Q: A phenylalanine in a helix near the end of the target's chain stands out in this site. The target is an E2 ubiquitin-conjugating enzyme, and its partner is a 63-residue minibinder.

Target: MSTPARRRLMRDFKRLQEDPPTGVSGAPTDNNIMIWNAVIFGPHDTPFEDGTFKLTIEFTEEYPNKPPTVRFVSHMFHPNVYADGGICLDILQNRWSPTYDVSAILTSIQSLLSDPNPNSPANSMAAQLYKENRREYEKRVKACVEQSFID

Starting binder: MLTRRERLVRAARQLIRQYRASEGAARRFVLMIMRGMARERFENSDEFIEFLRQVDAEEDDDQ

The two are predicted to dock like this:
Amino acid sequence: MSTPARRRLMRDFKRLQEDPPTGVSGAPTDNNIMIWNAVIFGPHDTPFEDGTFKLTIEFTEEYPNKPPTVRFVSHMFHPNVYADGGICLDILQNRWSPTYDVSAILTSIQSLLSDPNPNSPANSMAAQLYKENRREYEKRVKACVEQSFID
Amino acid sequence: MLTRRERLVRAARQLIRQYRASEGAARRFVLMIMRGMARERFENSDEFIEFLRQVDAEEDDDQ
């Protein structure tokens, strides 16, 4: 049975295969096109550089009219990422648009790694260090990068 | 502090271990990550494959 959400996800996956964005990859799980695994490589010239950060994406039948739930599986230290891996990003919440696809979602999250949003702190220690002690922030982020190689 | 080379070696060793310890969907996900690494960190597939062979041949560390 094919639904509008499932047809859109097939199109999103085909786009990812044919025109892969820099630094991100994603694919449905074998048994459920509504659940995807993804990876974001840490952006160049950031403390996240070379990190291998795994995510899950869970869709509903309301996609693309409503955003999916995206969560880091890898341990993250970032002002806008909750301890459980949840992501505080406006396009995944009140600024969602049905025109965003999986590629746009993943590239927006990658950009968030480069440019934290200080007005939406999900991790208060990370947000504080980002604002007030950038050297210690970067040290903590680099520890996450090294951990990503093990997870 | 790790150099970039050391980071790539550590990432590759972990991916090789995950590949060997997995099958089915989990293995396909590891392969997706490897393809991403090849695309992002190396000029071409042959360079990446040769890198993996060197990492694997040099040792399987007791990690």

How do they meet?

A: The binder's first helix lies against that phenylalanine, F149, and its second crosses the target's strands. All structures here are computed, and each swap's effect is inferred from a model's rating of the interface, not measured. Each trial builds on the best design so far, the reference, and is compared with it.

Q: In the binder's second helix, I33 rests on target V39 and K54. What does I33F do?

A: Predicted binding is reduced, and the model cannot place the binder with confidence. The ring may be too bulky against these strands.

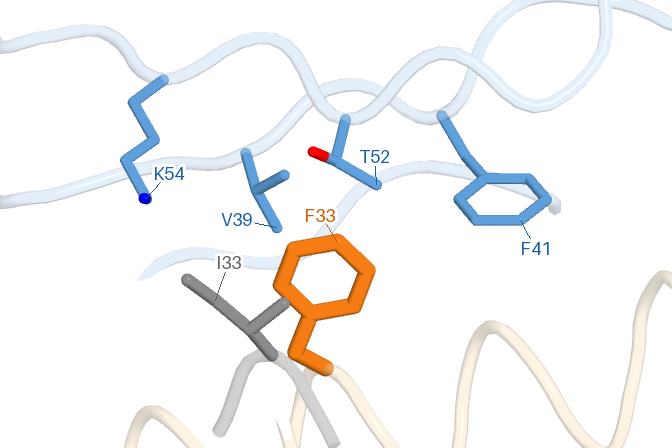
I33F, with the old side chain gray, the new one orange, and target V39, F41, T52 and K54 blue. The close-ups each come from a single predicted structure, whose polar contacts are dashed; some don't hold up in repeat predictions, and the text doesn't count them.

Q: A turn away, binder F29 lies on target N37, A38 and K54. How does F29W fare?

A: It underperforms in silico, with no reliable bound arrangement. Tryptophan's larger ring system probably fits this patch less well.

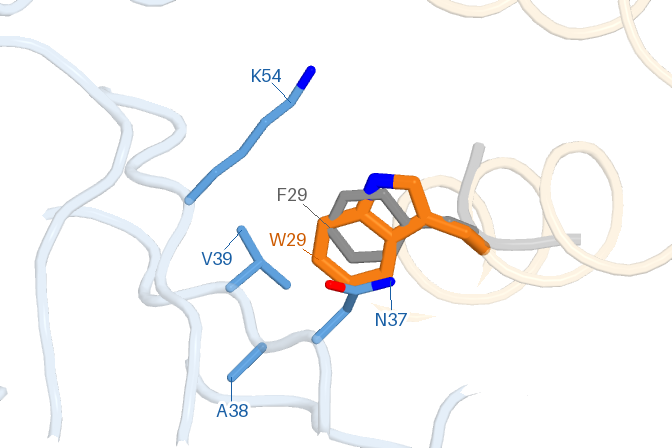
F29W beside target N37, A38, V39 and K54.

Q: Binder Q14, in the first helix, touches target F149 and I150 and hydrogen-bonds to the I150 backbone. What about Q14V?

A: Predicted binding is essentially unchanged, so Q14 stays. Valine touches both residues without the hydrogen bond, suggesting that bond is dispensable.

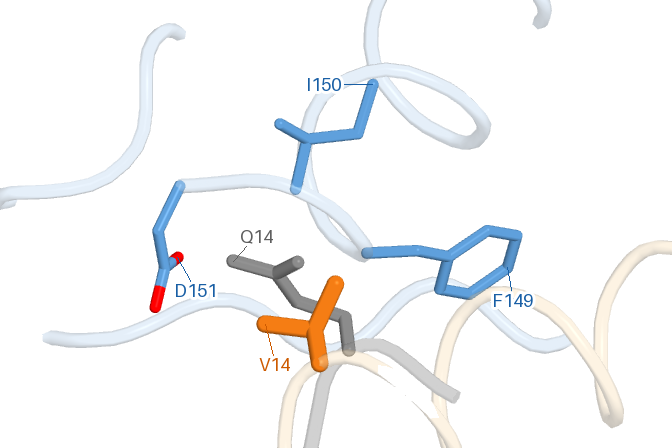
Q14V with target F149, I150 and D151.

Q: Binder M32, in the second helix, covers target S25 and G26. What happens with M32D?

A: The variant is predicted to bind worse, and its placement is uncertain. Burying a charge against a strand with no positive partner is probably costly.

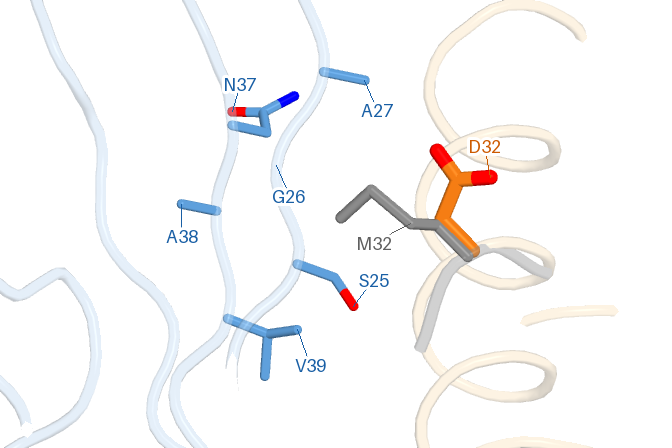
M32D, laid onto the reference's pose, near target S25, G26 and A27.

Q: Further along, binder E40 touches target T22, G23 and F41, hydrogen-bonding to the G23 backbone. And E40Y?

A: It performs about the same in silico and is not kept. Tyrosine reaches target P43 and hydrogen-bonds to H44 and Q110. Losses elsewhere, including binder R41's salt bridge to target D50, may offset the gains.

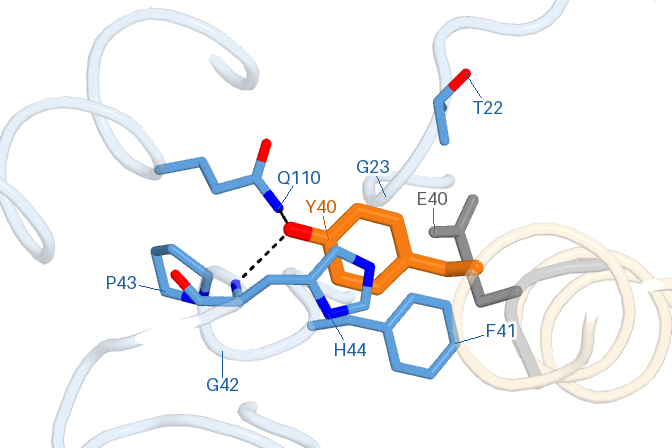
E40Y among target T22, G23, F41, P43, H44 and Q110.

Q: Binder R10, in the first helix, only grazes target F149. What comes of R10Y?

A: Predicted binding holds level, and the reference stands. Tyrosine lies against target F149 and I150, but binder Q14 loses its packing on I150, so one contact may simply replace another.

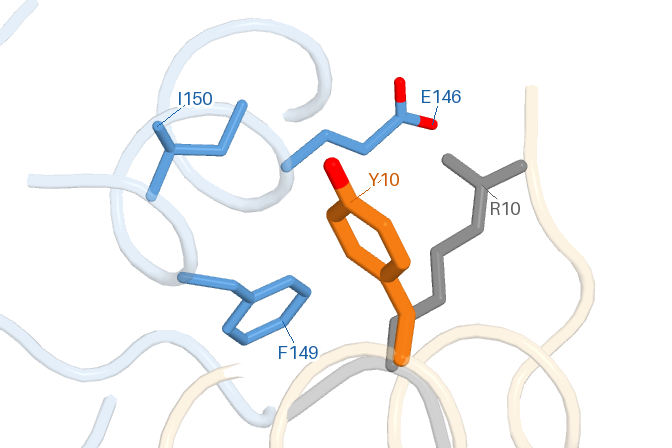
R10Y near target E146, F149 and I150.

Q: Binder G24, in the loop before the second helix, brushes target D30. What about G24N?

A: That design is less likely to bind, by the model, and has no dependable pose. The contacts don't explain it; perhaps the turn needs glycine's flexibility.

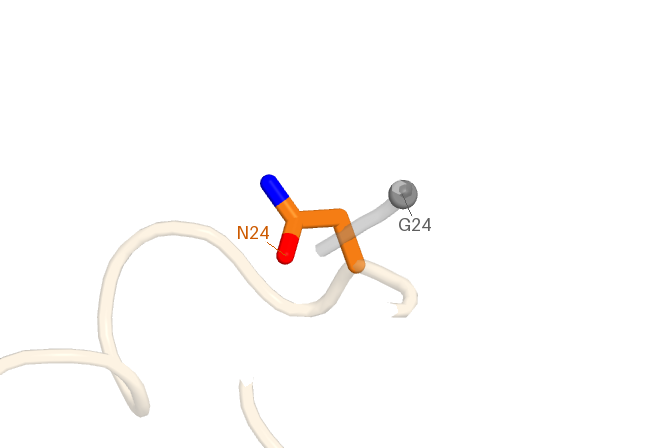
G24N, laid onto the reference's pose, with no target residue close enough to draw.

Q: Binder R41, in the second helix, forms a salt bridge with target D50. What does R41E do?

A: Predicted binding is weaker, and no convincing complex emerges. The two acidic side chains probably repel each other.

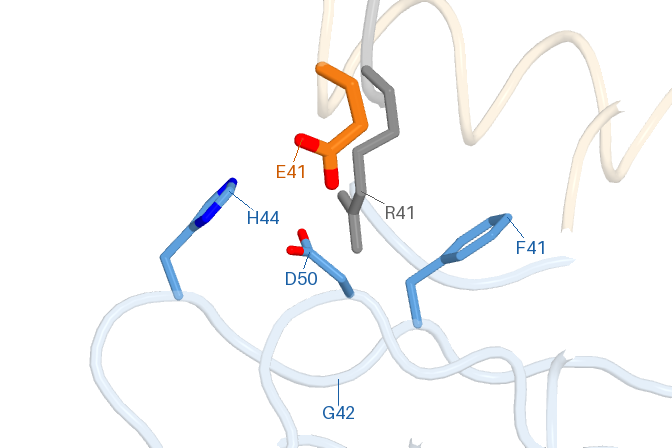
R41E near target F41, H44 and D50.

Q: Back at binder E40, against target T22, G23 and F41, how does E40L fare?

A: Predicted binding is improved, making this the reference. Leucine packs against target G23 and F41, and binder R4 gains a salt bridge to target E49. A moderately sized nonpolar side chain may suit this uncharged patch better than glutamate or the larger tyrosine.

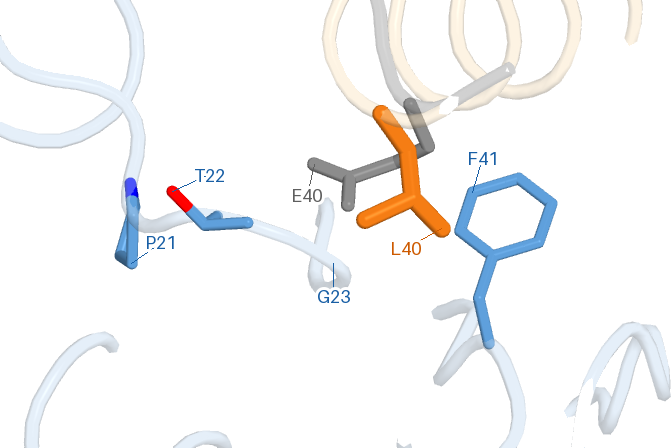
E40L beside target P21, T22, G23 and F41.

Q: Binder A11, in the first helix, sits against target F149. What follows from A11R?

A: Predicted binding is much weaker, with no trustworthy pose. Arginine's broad, charged tip may be hard to accommodate where the helix approaches so closely.

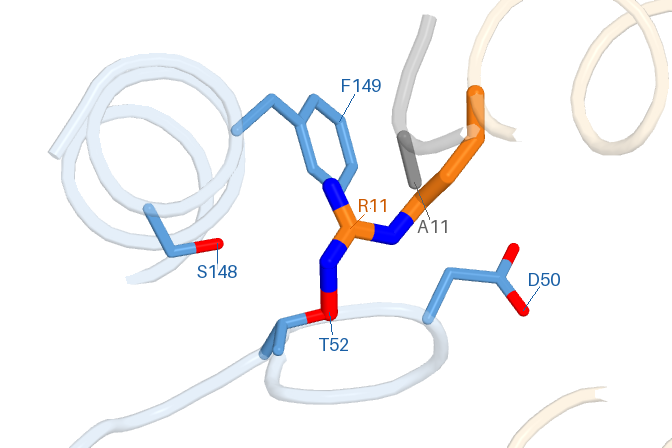
A11R with target D50, T52, S148 and F149.

Q: Earlier in that helix, binder R4 now pairs with target E49 and D50. And R4Y?

A: It underperforms the reference in silico. Tyrosine still touches D50 but forms neither salt bridge, suggesting this acidic patch favors a positive partner here.

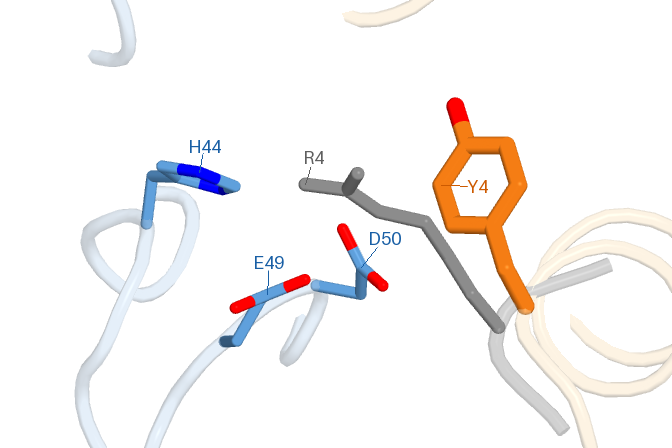
R4Y near target H44, E49 and D50.

Q: Binder R10 skims target E146 and F149, while binder M32 covers target S25, G26 and A27. What do R10H and M32H do together?

A: The pair is predicted to bind far worse, and the binder's position is unresolved. A polar ring at 32 may sit poorly on the strand, but neither swap is tested alone.

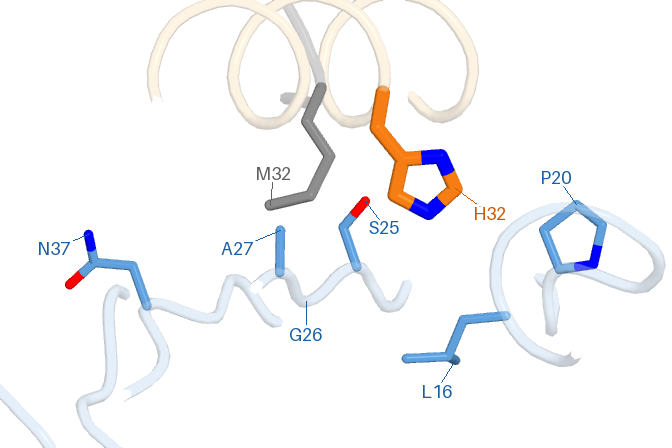
M32H near target S25, G26, A27 and N37.

Q: What if binder R41, still bridged to target D50, undergoes R41I?

A: Predicted binding is reduced. Isoleucine hardly reaches D50, and its lack of a polar group to pair with the carboxylate probably matters.

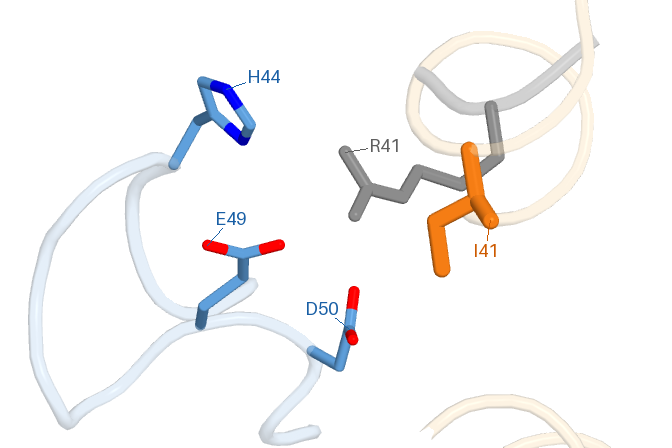
R41I with target H44, E49 and D50.

Q: And R41Y, replacing that same partner of target D50?

A: It outperforms in silico and becomes the reference. Tyrosine packs against target F41 and D50 and hydrogen-bonds to D50, apparently adding aromatic contact while preserving a polar link.

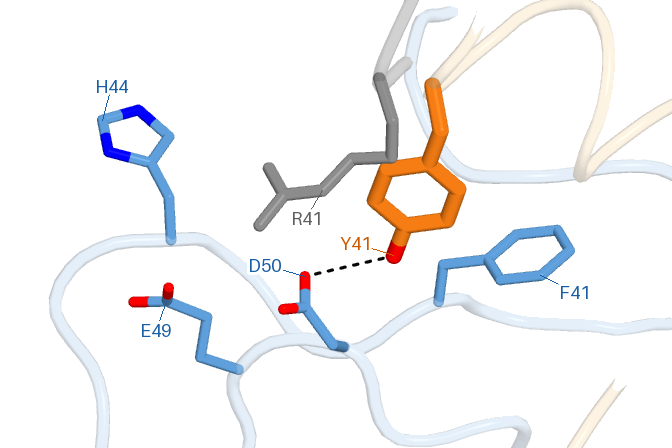
R41Y beside target F41, H44, E49 and D50.

Q: Binder I33 still rests on target V39 and K54. How does I33F do in this background?

A: By the model, it is far less likely to bind, again without a settled pose. Losses in both backgrounds support the idea that space here is limited.

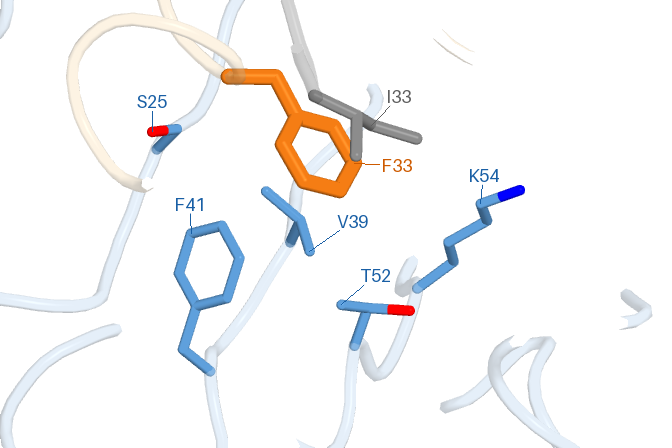
I33F among target S25, V39, F41, T52 and K54.

Q: Binder A11 remains against target F149. What about A11F?

A: Predicted binding falls sharply, and the model offers no clear placement. The rigid ring probably crowds F149 instead of stacking with it.

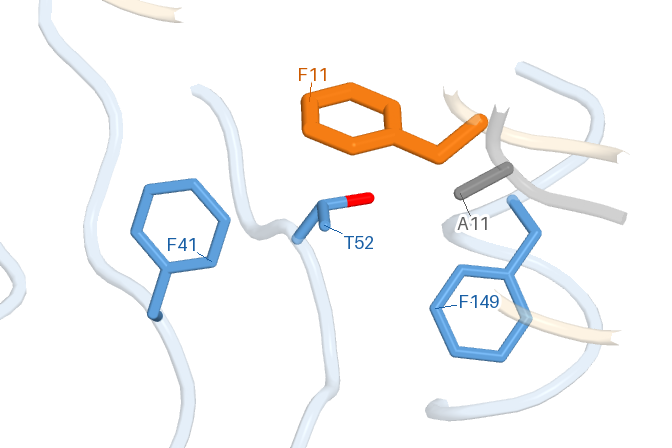
A11F near target F41, T52 and F149.

Q: Binder Y41 touches target F41 and hydrogen-bonds to target D50. What does Y41F show?

A: It is predicted to bind much worse. The ring still touches D50, but the hydrogen bond and the packing on target F41 are gone. Only the hydroxyl is removed, so it likely both engages D50 and positions the ring.

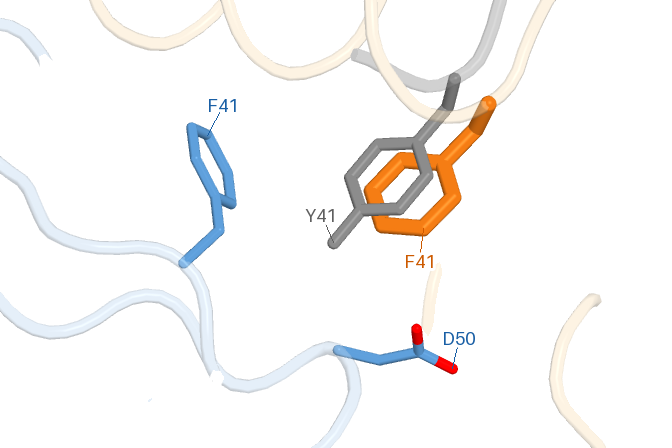
Binder Y41F with target F41 and D50.

Q: Binder A11 meets target F149, and binder M32 spans target S25, G26, A27 and A38. What happens with A11K plus M32L?

A: Predicted binding is stronger, and both swaps enter the reference. Lysine lies along target T52 and F149 and hydrogen-bonds to the S148 backbone, while leucine covers S25 and G26. Binder R10 and Q14 lose their packing on F149. Slender, flexible lysine may fit where arginine and phenylalanine do not, and leucine keeps position 32 nonpolar, but neither swap can be credited separately.

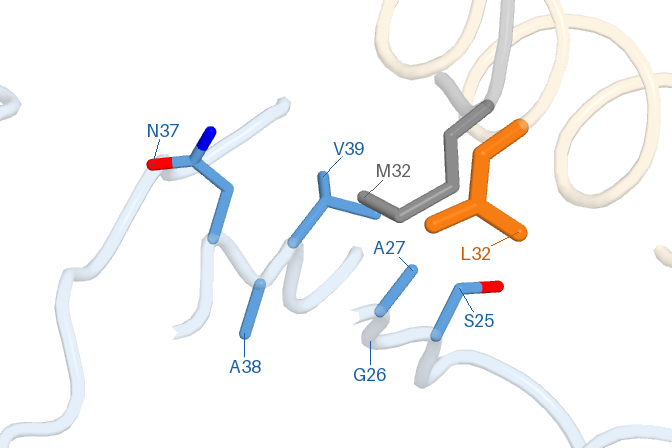
M32L beside target S25, G26, A27 and A38.

Q: Binder A25, at the start of the second helix, touches target D30 and hydrogen-bonds to it through its own backbone. What about A25N?

A: Predicted binding is greatly improved, and this becomes the reference. Asparagine touches target T29 and D30 and hydrogen-bonds to the D30 backbone. Binder R28, L32 and I33 gain packing on target D30, A27 and K54 respectively, so securing this end may seat the whole helix better.

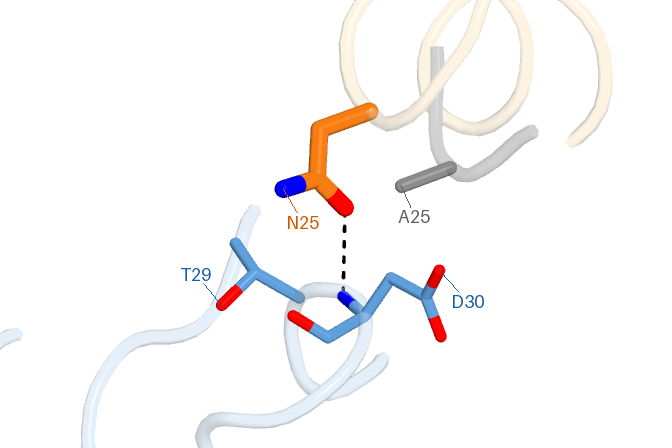
A25N with target T29 and D30.

Q: Which design comes out best overall?

A: The one carrying A11K, A25N, M32L, E40L and R41Y. It is predicted to bind far better than the start, and its interface is confidently modelled.

Final binder: MLTRRERLVRKARQLIRQYRASEGNARRFVLLIMRGMARLYFENSDEFIEFLRQVDAEEDDDQ

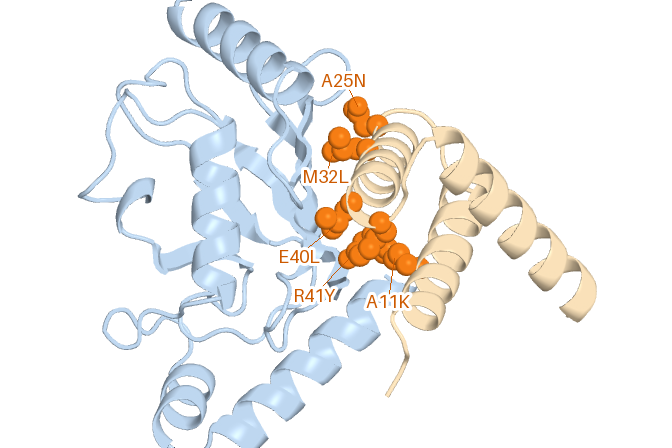
The final complex, with the target pale blue, the binder pale orange and the side chains that differ from the start as orange spheres.

Q: What does this target want from a binder?

A: The predictions favor a second helix with a nonpolar face and hydrogen bonds at both ends. Binder F29, L32, I33, M37 and L40 cover the target's strands and the neighboring G23, with medium-sized aliphatic side chains preferred at 32, 33 and 40. At one end, a small amide at binder position 25 meets the backbone of target D30. At the other, position 41 does best with tyrosine, offering a ring to target F41 and a hydroxyl to target D50.

On the first helix, the favored design sets positive R4 and R7 against the target's acidic E49 and D50 patch, and K11 along target F149, though that lysine is supported only in combination with L32. Binder positions 10 and 14 appear more tolerant.

The predictions disfavor larger rings at binder positions 29 and 33, aspartate at 32, arginine or phenylalanine at 11, and asparagine in place of G24. They also count against trading R4's charge for tyrosine, and against side chains at 41 that cannot donate a hydrogen bond to target D50.